Researcher: A phenylalanine sits on a strand at one end of this largely acidic site. The target is a YchJ-like middle NTF2-like domain-containing protein from Gammaproteobacteria.

Its sequence: MTDSPCPCGSAKPLDQCCGLYLSGKTYPKTAESLMRSRYSAYVLGNLPYLRLTWHPDTRPELDMDDLNTQWTRLEIVRSKQGLKRSVVEFRAWFQDGDMERALHEISLFKLYKKRWVYVEPLAEWP

The starting 92-residue minibinder: QLAEDFPDDARTRRLIRRYLRSARRQVARFYPDNPELARVVRRALRDARRGWSPVRRYLREAARRSSDRLVRIRARRLRRQVAVFLRRELRQ

A model of the two together, with the target as the first chain:
């Protein structure tokens, strides 16, 4: 019971995966690991972590509506890790009544004060 | 935290249309089987000819009232992302 699977789909226990980032023990070293931890934060309702990992120039005001989606799994489609700029394409699946649907996004991440943060969606894979 | 009041001038309208055309391509690519979502983006793009206020109002309505949760999620995100884009581009 204490080693629930990480919501991000890595097949590792939460406390050995995204839990390390959510607790602040360490920070994600790649945009993909940051994306996985942000997905886990949405699943677990961790708004402070979402705010902390969002570039301040693009961070919206988040509220309870941002937490009322029944996320079911994360699918990483592809990622491109750069030195200061990285991109991750993903599908975040959720239950919508009897249907499973996906939020599909290509997300830009930047290195900000030596930590990776989410910036904004991109229209196309670069 | 994000301000959503912007001037109603030609530059702002151009920026809104540019962002929404990009969003239209993304929706067509990622959601080809969701005609309601396509209509939301097209309506917002049409409203952009009249400025930010009608775009903002329509996207808020779509985010609150659509029976399709994907549409509600995307409309909410689109409204926020256009506002973020405008703030950044107009800050100069």
């Amino acid at each position: 019971m204490t080693d629930s699977p990480c919501p991000c789909g890595s097949a590792k226990p939460l406390d050995q995966c995204c839990g390390l980032y959510l607790s602040g023990k360490t920070y994600p070293k790649t945009a993909e690991s940051l994306m996985r931890s942000r997905y886990s934060a949405y699943v677990l309702g961790n708004l402070p972590y979402l705010r902390l990992t969002w570039h301040p120039d693009t961070r919206p005001e988040l509220d309870m509506d941002d937490l009322n989606t029944q996320w079911t799994r994360l699918e990483i489609v592809r990622s491109k890790q750069g030195l200061k700029r990285s991109v991750v394409e993903f599908r975040a699946w959720f239950q919508d009544g009897d249907m499973e649907r996906a939020l599909h996004e290509i997300s830009l991440f930047k290195l900000y004060k030596k930590r990776w943060v989410y910036v904004e969606p991109l229209a196309e894979w670069p | 935290q994000l301000a959503e009041d912007f001037p109603d001038d030609a530059r702002t309208r151009r920026l809104i249309r540019r962002y929404l055309r990009s969003a239209r391509r993304q929706v067509a690519r990622f959601y080809p089987d969701n005609p309601e979502l396509a209509r939301v983006v097209r309506r917002a793009l049409r409203d952009a000819r009249r400025g930010w206020s009608p775009v903002r109002r329509y996207l808020r309505e779509a985010a609150r009232r659509s029976s399709d949760r994907l549409v509600r999620i995307r409309a909410r995100r689109l409204r926020r992302q256009v506002a973020v884009f405008l703030r950044r581009e107009l800050r100069q």

How do they meet?

Modeller: All structures and outcomes here are computed, with no experimental confirmation. The binder's helix 4 runs from that phenylalanine, the target's Phe94, past Asp63, Asp65 and Asp66 to Thr58. Helix 1 meets the target around His104 and Ala123.

Researcher: What does glutamate in place of Ile73 do? That binder residue rests against the target's Phe94.

Modeller: The candidate is predicted to bind more weakly. The glutamate hydrogen-bonds to the target's Thr69 but leaves Phe94, probably sacrificing useful nonpolar contact.

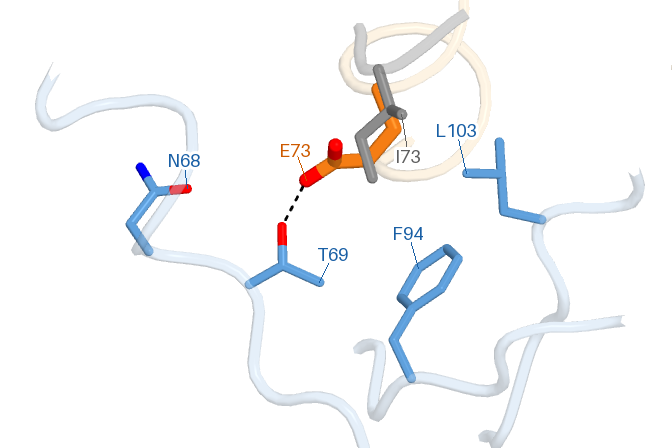
Glutamate (orange) in place of Ile73 (gray), with target residues including Thr69 and Phe94 in blue. These views use one predicted model apiece and draw its polar contacts as dashes; only those that persist from model to model count as bonds in the text.

Researcher: And alanine in place of Val84, which touches the target's Thr58?

Modeller: This is predicted to bind more tightly and becomes the working design. Alanine still touches Thr58, so a smaller group may fit that loop more comfortably.

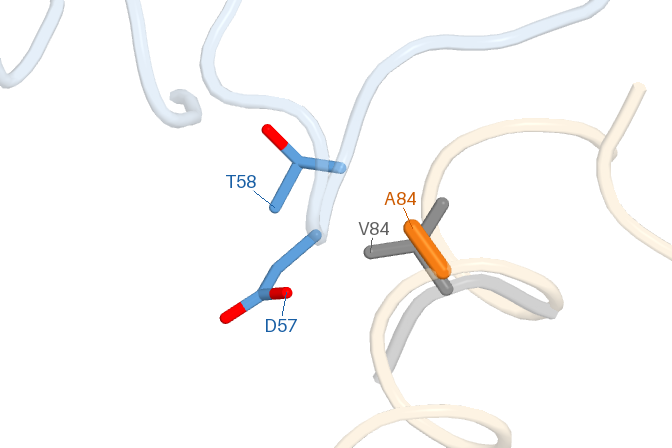
Alanine in place of Val84, by the target's Asp57 and Thr58.

Researcher: The binder's Arg69 contacts the target's Phe94 and Asn68 backbone. What about lysine in its place?

Modeller: Predicted binding is about the same, so arginine stays. Lysine keeps both contacts, and also touches the target's Thr69 and Asp96 without evident benefit.

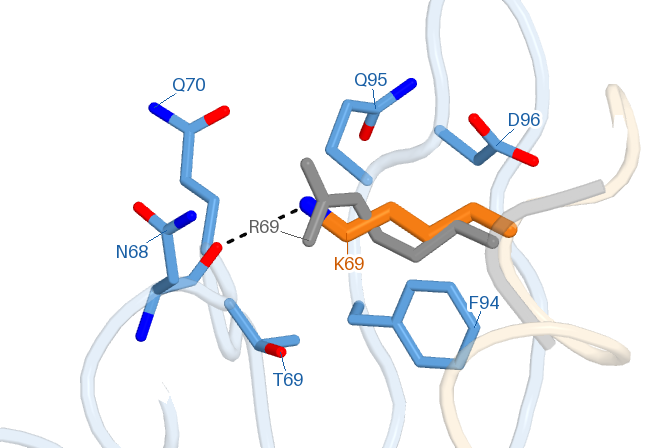
Lysine in place of Arg69, by the target's Asn68, Phe94 and Asp96.

Researcher: On helix 1, what of alanine in place of Phe30, which covers the target's His104, Glu105 and Ile106?

Modeller: It is predicted to bind far more weakly. Only His104 remains in reach, suggesting that removing the ring leaves this strand poorly covered.

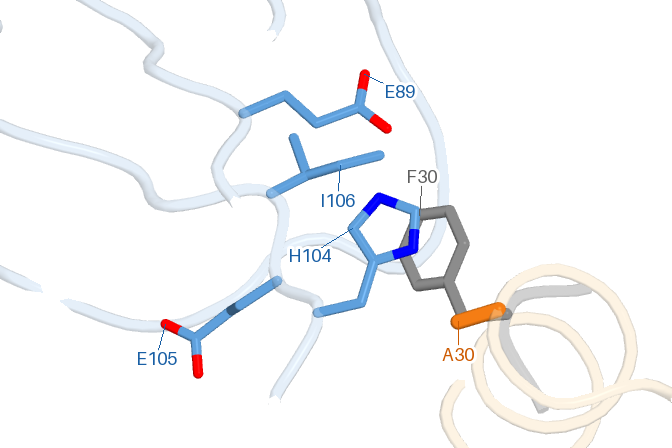
Alanine in place of Phe30, by the target's His104 and Ile106.

Researcher: Take isoleucine in place of Gln26, lysine in place of Arg80 and alanine in place of Arg88. On the target, the first bonds to Leu122's backbone, the second contacts Pro60, Glu61 and Asp66, and the third pairs with Glu120.

Modeller: The combination is predicted to bind more tightly, and all three carry forward. Isoleucine lies along the target's Pro121, Leu122 and Ala123, lysine forms salt bridges with Asp63 and Asp66, and alanine touches Asp57. Nonpolar packing and charge pairing may both contribute.

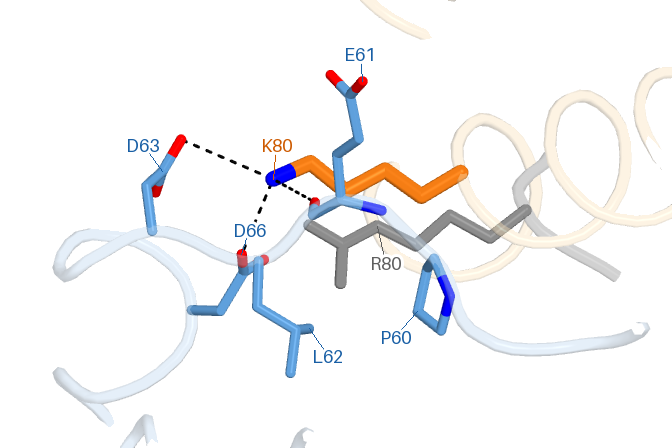
Lysine in place of Arg80, by the target's Glu61, Asp63 and Asp66.

Researcher: Consider tyrosine in place of Ala3, arginine in place of Lys80, valine in place of Gln81 and asparagine in place of Arg87. Apart from the lysine, these only graze the target.

Modeller: That candidate is predicted to bind much more weakly. Arginine keeps both salt bridges, while the other three make no lasting contact. The binder's Arg91 also loses the target's Asp57, but no single cause stands out.

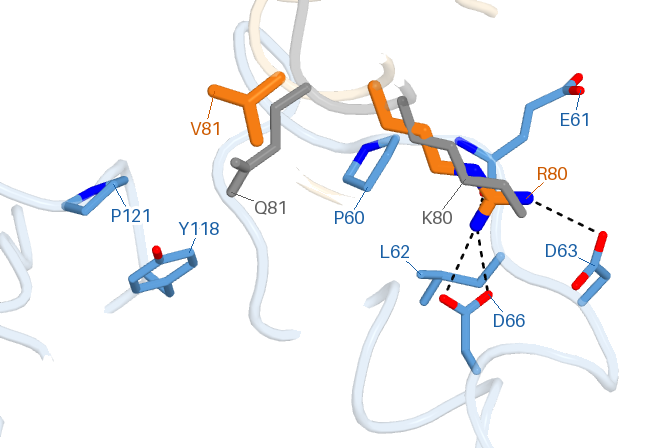
Arginine in place of Lys80 and valine in place of Gln81, by the target's Asp63, Asp66 and Pro121.

Researcher: What about asparagine in place of Arg25, lysine in place of Arg29, valine in place of Ile73 and leucine in place of Arg87? Arg29 bonds to the target's Ala123 backbone, Ile73 meets Phe94, and the others are peripheral.

Modeller: Predicted binding is far weaker. Lysine pairs with the target's Glu124 instead, and valine falls short of Phe94. That loss echoes glutamate at binder position 73, though it is not isolated here.

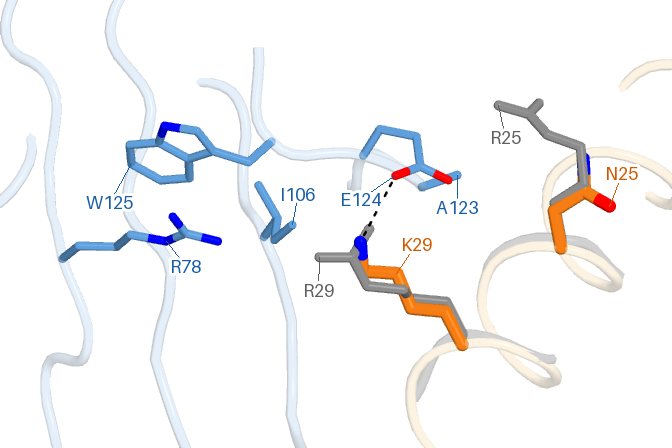
Lysine in place of Arg29 and asparagine in place of Arg25, by the target's Ala123 and Glu124.

Researcher: Now glycine in place of Ala3, histidine in place of Arg29, alanine in place of Phe30 and arginine in place of Ala88? The originals lie by the target's Glu61, Ala123, His104 and Asp57, respectively.

Modeller: It is predicted to bind about as tightly, so the working design stands. Histidine touches Ala123 and arginine touches Asp57. The binder's Ala30 now makes a backbone hydrogen bond to His104, which may help offset the missing ring.

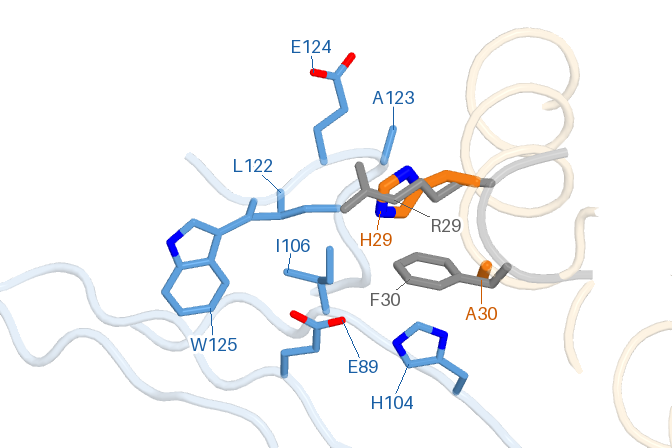
Histidine in place of Arg29 and alanine in place of Phe30, by the target's His104 and Ala123.

Researcher: And lysine in place of Arg69, arginine in place of Lys80 and arginine in place of Ala88? Their current target partners include Phe94, Asp63 and Asp57, in that order.

Modeller: This one is predicted to bind far more weakly. Arg88 gains the target's Glu120, but binder positions 76 and 80 both lose Asp63. Since the other two replacements appear in neutral candidates, suspicion falls on Arg80.

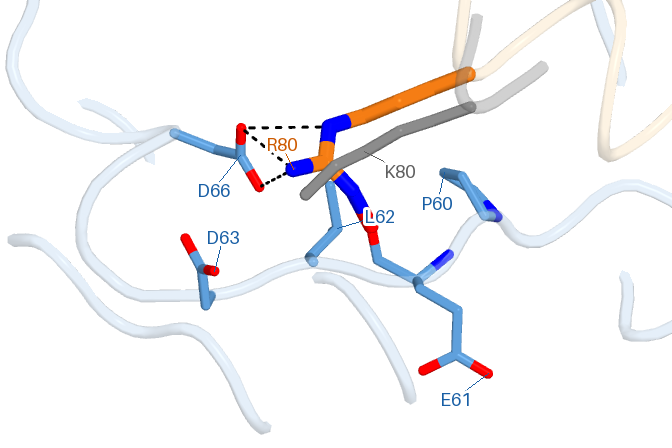
Arginine in place of Lys80, by the target's Pro60, Asp63 and Asp66.

Researcher: What of phenylalanine in place of Ala3, glutamate in place of Asp68, lysine in place of Arg76 and glutamate in place of Arg91? On the target, Ala3 grazes Glu61, Asp68 pairs with Arg101, Arg76 with Asp63 and Asp66, and Arg91 with Asp57.

Modeller: Weaker binding is predicted. Lysine still engages the aspartates, but the salt bridges to Arg101 and Asp57 disappear, which plausibly accounts for the decline.

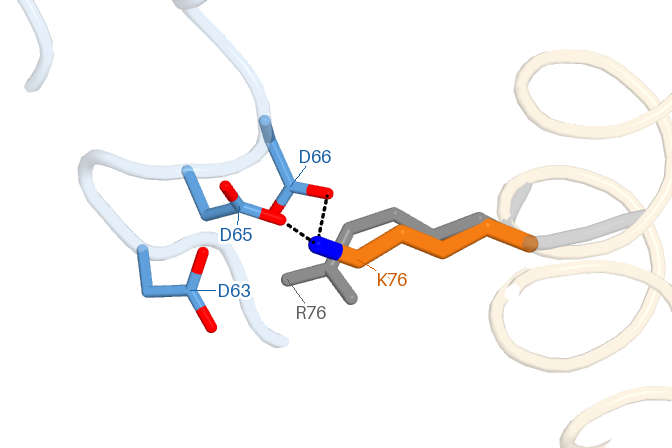
Lysine in place of Arg76, by the target's Asp63, Asp65 and Asp66.

Researcher: Back at the target's Phe94, how does glutamine in place of Ile73 fare?

Modeller: It is predicted to bind much more weakly, with no reliable placement on the target. Glutamine is uncharged, so the problem at this position probably extends to polarity or shape.

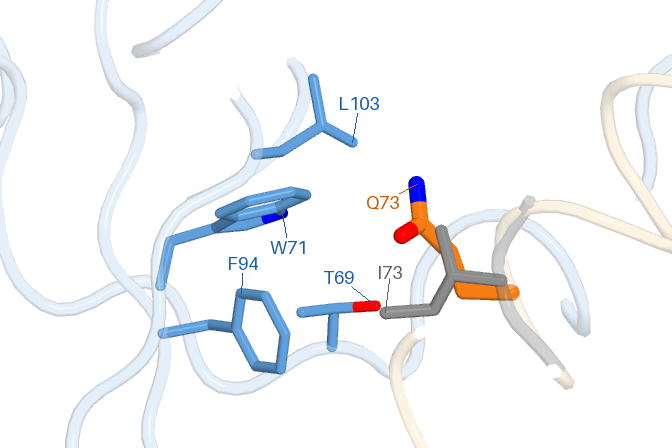
Glutamine in place of Ile73, overlaid on the earlier design's pose by the target's Phe94 and Leu103.

Researcher: Take leucine in place of Tyr31, arginine in place of Leu70 and lysine in place of Arg91. The loop tyrosine bonds to the target's His104 backbone, Leu70 touches Phe94 and Arg101, and Arg91 pairs with Asp57.

Modeller: Predicted binding weakens sharply, and the pose is too uncertain to read contacts from. Putting a positive charge beside Arg101 is one possible cause.

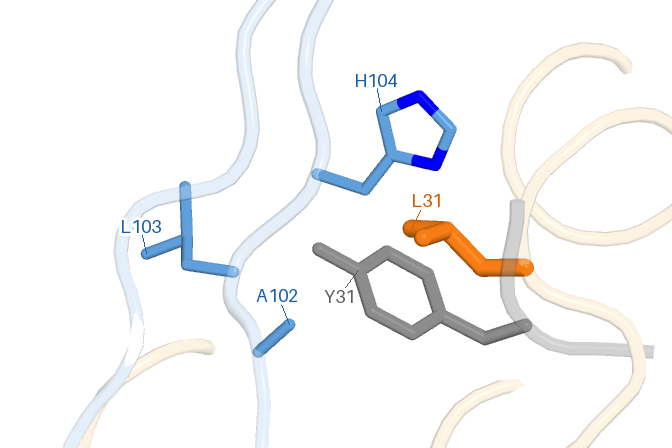
Leucine in place of Tyr31, overlaid on the earlier design's pose by the target's Leu103 and His104.

Researcher: What about tyrosine in place of Phe30, glutamate in place of Arg69, isoleucine in place of Lys80 and phenylalanine in place of Ala84? Their respective target partners include His104, Asp96, Asp66 and Thr58.

Modeller: The candidate is predicted to bind far more weakly, again without a trustworthy pose. Repulsion from Asp96, lost salt bridges and crowding at Thr58 could each contribute.

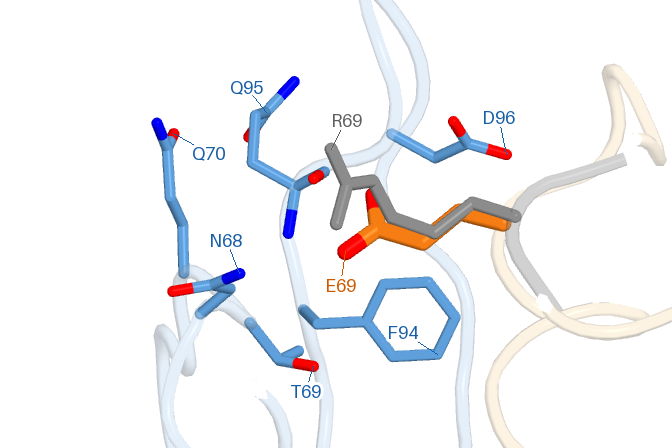
Glutamate in place of Arg69, by the target's Phe94 and Asp96.

Researcher: Consider arginine in place of Ser22, asparagine in place of Arg29, alanine in place of Phe30 and lysine in place of Arg69. Serine has no stable partner, while the others meet the target's Ala123, His104 and Phe94, respectively.

Modeller: This is predicted to bind more tightly and becomes the working design. Arginine pairs with the target's Glu120 and bonds to Pro121's backbone. Asparagine holds Ala123 without putting positive charge near the target's Arg78. Alanine's backbone bonds to His104, and lysine reaches the target's Gln95 backbone. These changes probably share the credit.

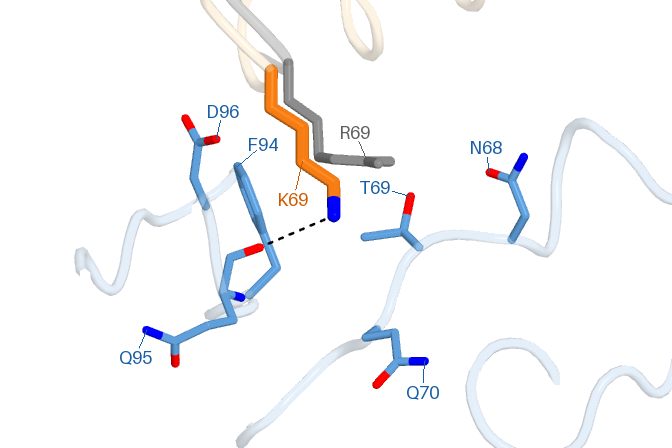
Lysine in place of Arg69, by the target's Phe94, Gln95 and Asp96.

Researcher: And valine in place of Arg22, methionine in place of Arg74 and arginine in place of Ala88? Arg22 has those new contacts, Arg74 meets the target's Leu103 and Glu105, and Ala88 touches Asp57.

Modeller: Predicted binding is essentially unchanged, so none is kept. Valine loses contact, methionine retains Leu103 and arginine touches Asp57. The binder's Arg77 takes over Glu105, perhaps compensating.

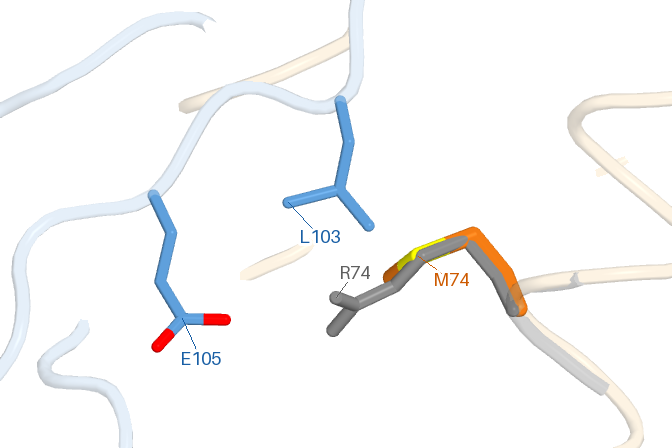
Methionine in place of Arg74, by the target's Leu103 and Glu105.

Researcher: What of tyrosine in place of Ile26, arginine in place of Asn29 and proline in place of Lys69? The first two sit at the target's Ala123, and the lysine bonds to Gln95.

Modeller: It is predicted to bind much more weakly. Tyrosine bonds to the target's His104 and arginine pairs with Glu124, but binder positions 22, 29, 30 and 69 lose hydrogen bonds. The larger ring may displace helix 1, and proline may disturb helix 4.

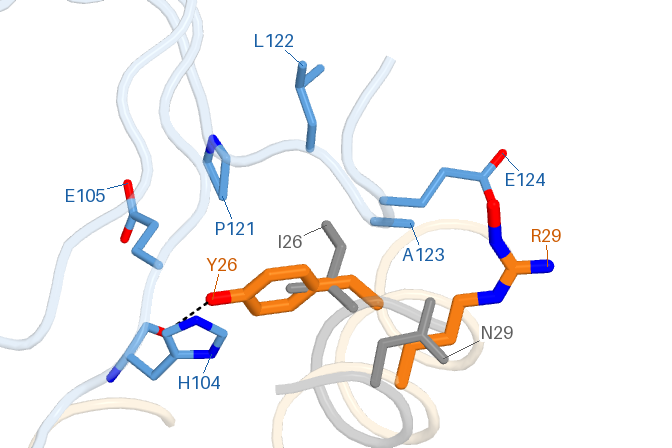
Tyrosine in place of Ile26 and arginine in place of Asn29, by the target's His104, Ala123 and Glu124.

Researcher: Which design is best overall?

Modeller: The working design, with Arg22, Ile26, Asn29, Ala30, Lys69, Lys80, Ala84 and Ala88. It is predicted to bind far more tightly than the start, with a confidently modelled interface.

Its sequence: QLAEDFPDDARTRRLIRRYLRRARRIVANAYPDNPELARVVRRALRDARRGWSPVRRYLREAARRSSDKLVRIRARRLRKQVAAFLRAELRQ

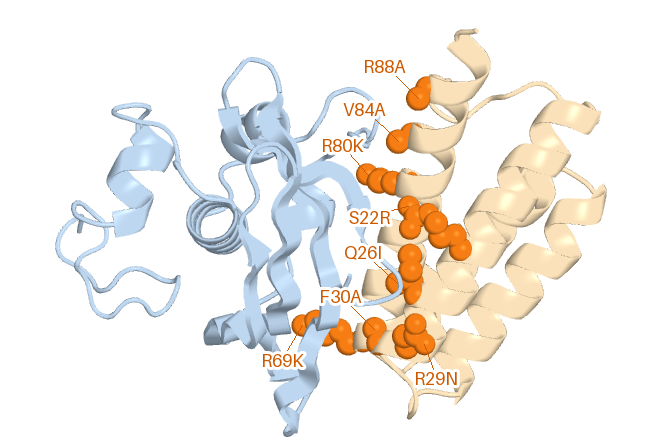
The final complex, with the target pale blue, the binder pale orange and replaced side chains as orange spheres.

Researcher: So what does this target want?

Modeller: On helix 4, the predictions favor nonpolar Ile73 and, less certainly, Leu70 against the target's Phe94. They favor positive charges at binder positions 76, 80 and 91 facing the target's aspartates, apparently lysine at 80, and a small side chain at 84.

Around helix 1, they favor Ile26 along the target's Pro121 loop, with hydrogen bonds from binder positions 29, 30 and 31, though this evidence comes from combined replacements.

Avoid polar residues at binder position 73 and, probably, acids facing the target's Asp57 or Asp96. Removing the binder's Phe30 ring depends on context: it is tolerated only in candidates where a backbone hydrogen bond to the target's His104 appears.